User: An arginine projects from a helix into a site made mostly of loops on mouse Testis-expressed protein 30. I have a 63-residue minibinder for that site.

Target: MSHTEVKLKIPFGNKLLDAVCLVPNKNIAYGIILTHGASGDMNLPHLMSLASHLASHGFFCLRFTCKGLNIVHRIKAYKAVLNYLKTSGEYKLAGVFLGGRSMGSRAAASVMCHTEPDDADDFVRGLICISYPLHHPKQQHKLRDEDLFRIKDPVLFVSGSADEMCEKNLLEKVAQKMQAPSKIHWIEKANHSMAVKGRSTNDVFKEINTQILFWIQEITEMDKK

Starting binder: ETLEELLKEMEEDFDDFIESNIEYFRENEYSGKPEYTIDDFESDLDELLIERLDTLKDFLKSQ

Folding the sequences together gives this model.
Amino acid sequence: MSHTEVKLKIPFGNKLLDAVCLVPNKNIAYGIILTHGASGDMNLPHLMSLASHLASHGFFCLRFTCKGLNIVHRIKAYKAVLNYLKTSGEYKLAGVFLGGRSMGSRAAASVMCHTEPDDADDFVRGLICISYPLHHPKQQHKLRDEDLFRIKDPVLFVSGSADEMCEKNLLEKVAQKMQAPSKIHWIEKANHSMAVKGRSTNDVFKEINTQILFWIQEITEMDKK
Amino acid sequence: ETLEELLKEMEEDFDDFIESNIEYFRENEYSGKPEYTIDDFESDLDELLIERLDTLKDFLKSQ
Repeated sequence: MSHTEVKLKIPFGNKLLDAVCLVPNKNIAYGIILTHGASGDMNLPHLMSLASHLASHGFFCLRFTCKGLNIVHRIKAYKAVLNYLKTSGEYKLAGVFLGGRSMGSRAAASVMCHTEPDDADDFVRGLICISYPLHHPKQQHKLRDEDLFRIKDPVLFVSGSADEMCEKNLLEKVAQKMQAPSKIHWIEKANHSMAVKGRSTNDVFKEINTQILFWIQEITEMDKK
Repeated sequence: ETLEELLKEMEEDFDDFIESNIEYFRENEYSGKPEYTIDDFESDLDELLIERLDTLKDFLKSQ
């Protein structure tokens, strides 16, 4: 295989967060942190599929579980995971992308915008939001966009065009106003869970994973050594 | 994955979320201006419900 799987526990207050790293067998320079949405855990099929896909292309991938935690606690947990990778020294990563699905992407976005400037933190290179839940289906006038406007590093949104929690026109308007470079890839007719009538789950995952890999490669290949 | 297994996972998700938030609100009962409000809780609970209903619908369509 092109990578090794490593299970670990990351300190989080008096508790331990379950995590799994996929470590490429080659020299590693960049990693990705991924977490699940409101439901499930780090072993959601798409998160596993995405992590495996990115690891096979030479990217370190960490997935972690924060099951049951509300958004405030998820943000704190995500920060603990990021700090673990930043201070570990074991993998000598030049940088990481923050990512997640649904509520996990909300947590990642908040971590992104609250990174302290005095850390001179070039370590975080971008944000990946899968099915970003911009609004409640019944309250499209209340957008979860405040943190997005504070982000300065590149952002990729991968969202379903039929996602009831993220109207296409509303996300496009938000992205237009963001100071961060942003890109949106729409999965045609996908709902919040990335289900598309007439397409297999694996077919949709392949499209999403391909777009994420391409975007990460564009950013990391623009870096000068 | 069977329907019974899926329903069990859904129950666990809701139980874990509710228990965690009961603890949060108890610890912050005296806070005055908590970071996480009842409205935030409702919004996050709805997000969980939507995700699990989508999963259930997909399972039923695959029968």

Is S43D with D46L likely to hurt the interaction?

Advisor: No, it should help slightly, and the pair becomes the current lead. All structures and binding effects here are computed, not measured. Both mutations sit in the binder's second helix. Ser43 hydrogen-bonds to target Arg144, whereas Asp43 forms a salt bridge with it and a hydrogen bond to target His136. Leu46 rests against that histidine, as Asp46 did. The new charge pair plausibly helps, but neither mutation is tested alone.

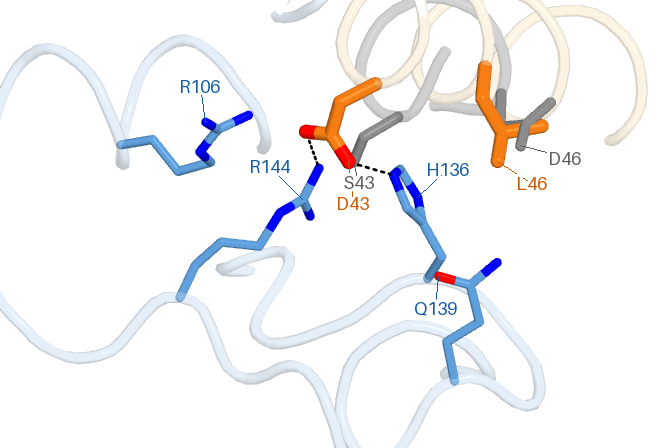
S43D and D46L near target Arg106, His136 and Arg144, with old side chains gray, new ones orange and target residues blue. Dashes in these pictures mark polar contacts in a single prediction; the text goes by what most predictions agree on, which may be fewer bonds.

User: Does Y36T with I50E leave binding intact?

Advisor: No, predicted binding is impaired, so the lead stays. In the binder's loop, Tyr36 lies across target Asn70, Ile71 and Val72, while Thr36 only hydrogen-bonds to Asn70. In the second helix, Glu50 keeps Ile50's contacts with target Pro137 and Met165 and adds a hydrogen bond to His136. Lost ring packing or a charge beside nonpolar residues could be responsible.

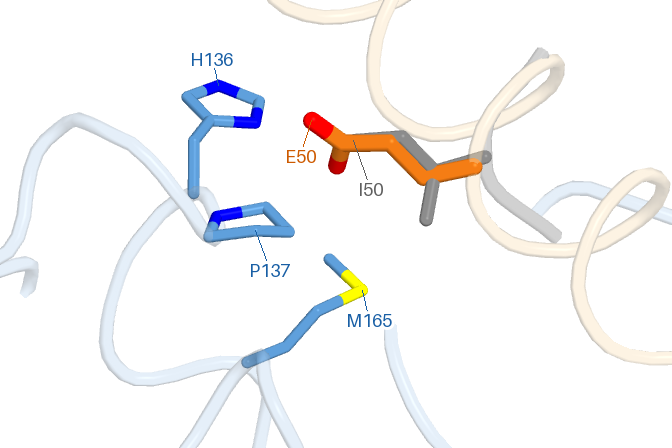
I50E with target His136, Pro137 and Met165.

User: Evaluate D58T: better binder, worse binder, or equivalent?

Advisor: Equivalent in the prediction, so it is not kept. Late in the second helix, Asp58's hydrogen bond to target Ser193 gives way to one from Thr58 to target Asn191. Binder Asp54 gains bonds to both, which may compensate.

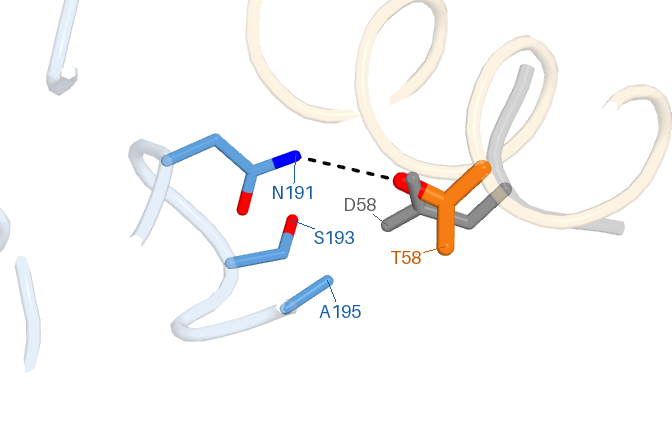
D58T with target Asn191, Ser193 and Ala195.

User: Hypothetically, would E47L with D54M make binding worse or better?

Advisor: Neither, as modelled, and the lead is unchanged. Midway along the second helix, Leu47 retains Glu47's packing against target Met103, Pro133 and Met165 but loses the salt bridges to Arg106 and Arg144. Asp54 only grazes target His192, while Met54 settles against it and Met165. Added nonpolar contact may offset the lost charge pairs.

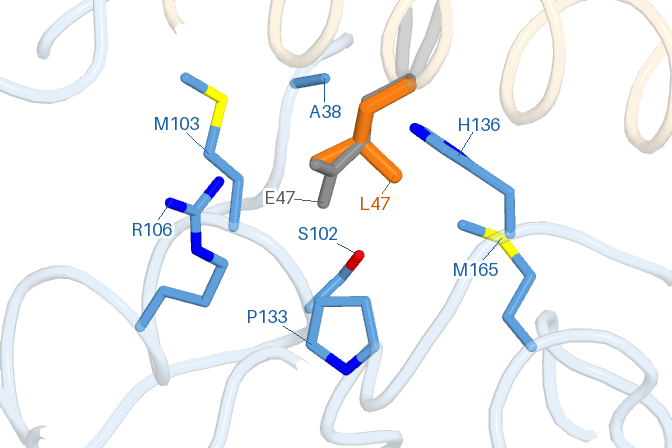
E47L with target Met103, Arg106, Pro133 and Met165.

User: Does D13Y with D16W strengthen or weaken the complex?

Advisor: It is predicted to weaken it greatly, and the variant is dropped. In the first helix, Asp13 forms a salt bridge with target Lys67, and Asp16 brushes Lys67 and Gly68. The variant cannot be placed reliably on the target, so its contacts are unknown. Replacing two acids near a lysine with bulky rings may spoil both charge pairing and fit.

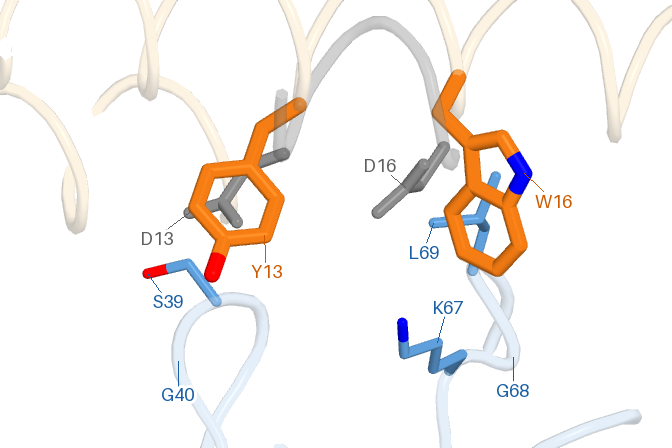
D13Y and D16W with target Ser39, Lys67 and Gly68.

User: Is F17N likely to hurt the interaction?

Advisor: Yes, it is expected to hurt, so Phe17 stays. This first-helix ring lies against target Leu69 and Asn70. Asn17 still touches Leu69 and hydrogen-bonds to its backbone, but no longer meets Asn70, and binder Asn21 loses its bond to that residue too. A small amide seems a poor substitute for the ring's broad surface.

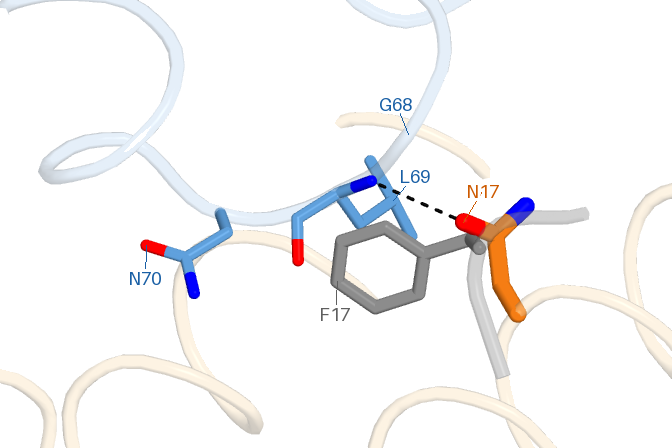
F17N with target Gly68, Leu69 and Asn70.

User: Does E9K with I50Y leave binding intact?

Advisor: Yes, and predicted binding improves, making this variant the current lead. Position 9, in the first helix, has no consistent target contact as either residue. Tyr50 keeps Ile50's contact with target Pro137 but not Met165, and binder Arg52 gains a hydrogen bond to target Ser39. Aromatic rings often sit well against proline, though the contacts do not settle which mutation helps.

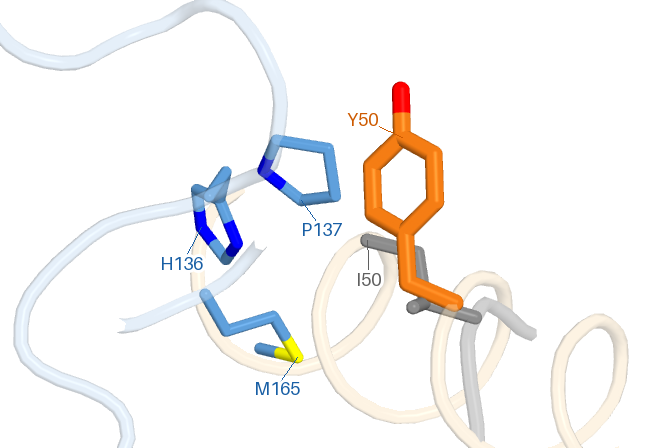
I50Y with target His136, Pro137 and Met165.

User: Evaluate D54H: better, worse, or equivalent?

Advisor: Equivalent by computation, so Asp54 remains. The aspartate sits near the like charge of target Glu164, whereas His54 nestles against Glu164 and His192. Removing that repulsion looks useful, but binder Glu47 loses contact with target Met165, perhaps cancelling any gain.

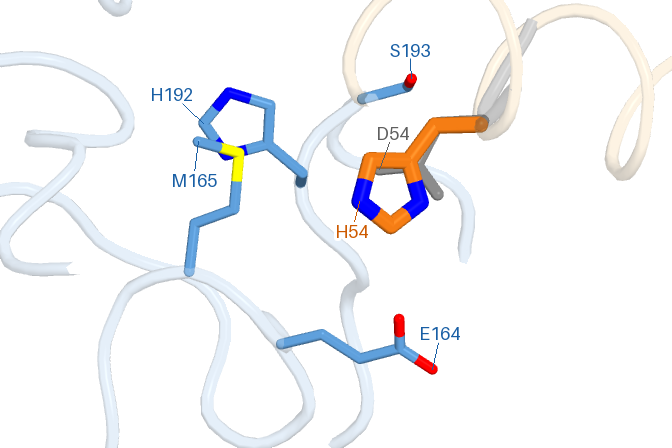
D54H with target Glu164 and His192.

User: Would Y36N with D44F make binding worse or better?

Advisor: Worse, according to the prediction, and neither is kept. Tyr36 rests on target Asn70 and Val72; Asn36 keeps the Val72 contact and hydrogen-bonds to Asn70 and His73. In the second helix, Asp44 bonds to the backbone of target Ile71 and pairs with Arg106. Phe44 gives up both interactions and spreads over target Ala38, Gly68, Leu69 and Asn70. The new contacts apparently do not replace the old, though either mutation could be at fault.

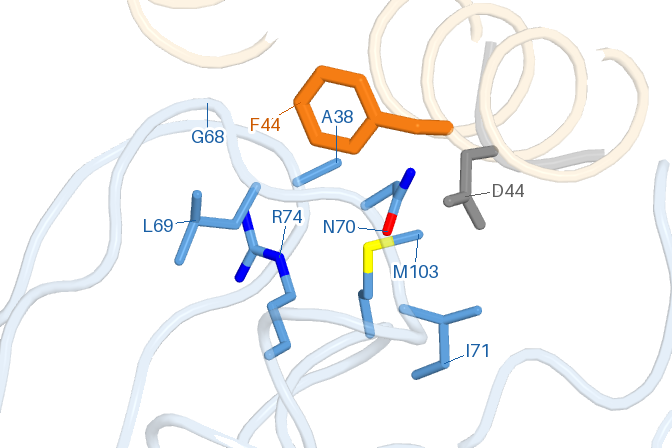
D44F with target Ala38, Leu69, Asn70, Ile71 and Met103.

User: Does L46H strengthen or weaken the complex?

Advisor: It does neither in the model, so Leu46 stays. Both side chains lean on target His136. His46 adds a hydrogen bond to it while binder Asp43 loses its own, suggesting an even trade.

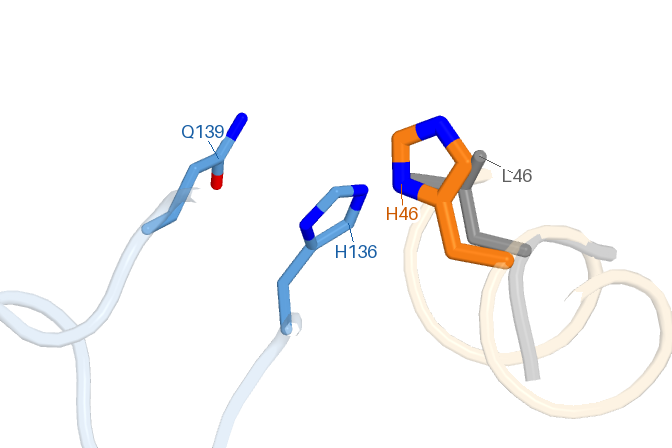
L46H with target His136 and Gln139.

User: Is E47D with E51F likely to hurt the interaction?

Advisor: Yes, it is predicted to hurt, and the lead holds. Asp47 keeps both arginine salt bridges and meets target His136, but loses Glu47's packing against Met103, Pro133 and Met165. One helical turn along, Glu51 pairs with target Arg101 and hydrogen-bonds to Ala38 and Ser39; Phe51 offers only packing, against Ala38 and Met165. The binder also shifts on the target, so the cause is hard to assign.

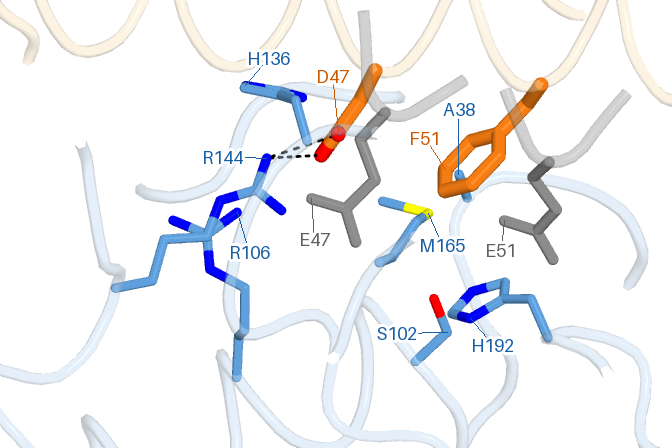
E47D and E51F with target Ala38, Arg106, Arg144 and Met165.

User: Does Y50V leave binding intact?

Advisor: No, it impairs modelled binding, so Tyr50 is retained. Val50 touches target Pro137, as the tyrosine does, and adds Met165, so the contacts do not explain the decline. This single mutation does show that tyrosine is favored over valine here.

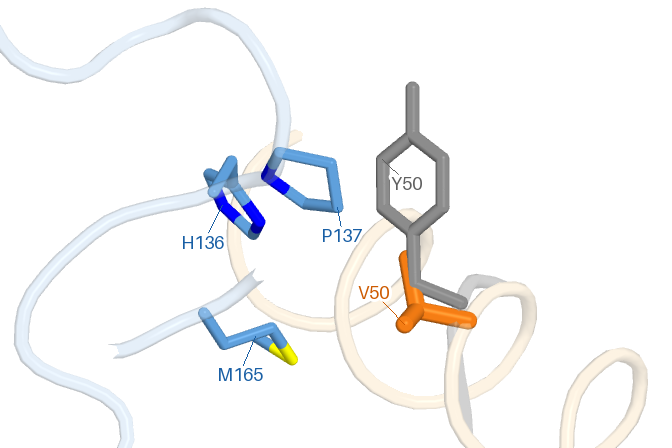
Y50V with target His136, Pro137 and Met165.

User: Evaluate S20F: better, worse, or equivalent?

Advisor: A far better predicted binder, and now the current lead. In the first helix, Ser20 scarcely reaches target Gly68, while Phe20 covers Gly68, Asn70 and His73. Binder Asn21 and Leu48 also gain contacts with target Leu69. The ring probably fills unused space along this loop, outweighing losses that include binder Asp44's salt bridge to target Arg106.

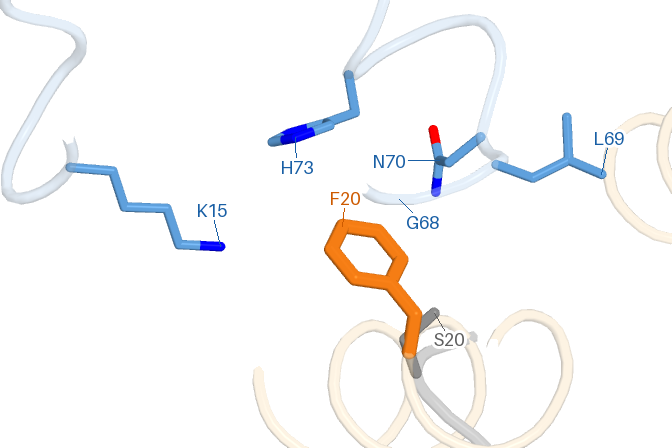
S20F with target Gly68, Leu69, Asn70 and His73.

User: Hypothetically, would E47D with D54V make binding worse or better?

Advisor: Worse, as computed, so the pair is discarded. Asp47 again keeps the salt bridges and bonds to target His136 but leaves Met103, Pro133 and Met165. Val54 removes the charge near target Glu164 yet only skims Asn191, His192 and Ser193. Both variants containing E47D decline, which suggests that reach matters at position 47, although neither isolates it.

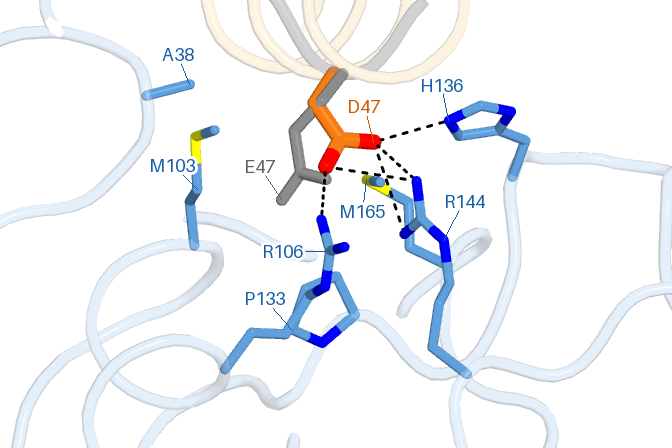
E47D with target Met103, Arg106, Pro133, His136 and Arg144.

User: Which design comes out best, and what does this target want?

Advisor: The design carrying E9K, S20F, S43D, D46L and I50Y. It is predicted to bind far better than the start, with a confidently modelled interface.

Final binder: ETLEELLKKMEEDFDDFIEFNIEYFRENEYSGKPEYTIDDFEDDLLELLYERLDTLKDFLKSQ

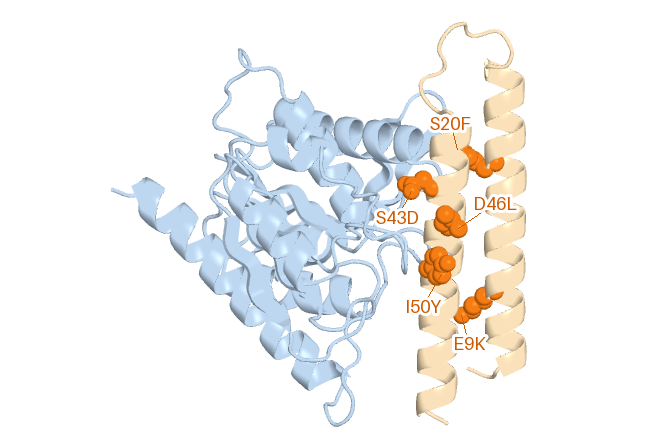
The final complex, with the target pale blue, the binder pale orange and side chains that differ from the start as orange spheres.

The predictions favor aromatic rings along the target's stretch from Gly68 to His73. Binder Phe20 and Phe17 have the clearest support, while the case for Tyr36 rests on paired mutations. They also favor Tyr50 against target Pro137.

Facing the target's arginines, they favor acids: binder Asp43 and Glu47 for Arg106 and Arg144, and Glu51 for Arg101, with Asp44 bonding to the target's backbone nearby. Position 47 appears to need enough length to reach target Met103, Pro133 and Met165. Its charge may matter less, since leucine is tolerated there alongside D54M. Binder positions 46, 54 and 58 each accept a single mutation with little predicted effect.

The predictions argue against shrinking the binder's rings at 17 and 50. With less certainty, because these mutations come in pairs, they also disfavor small polar residues at 36, glutamate at 50, aspartate at 47, and aromatics in place of the acids at 13, 16, 44 and 51.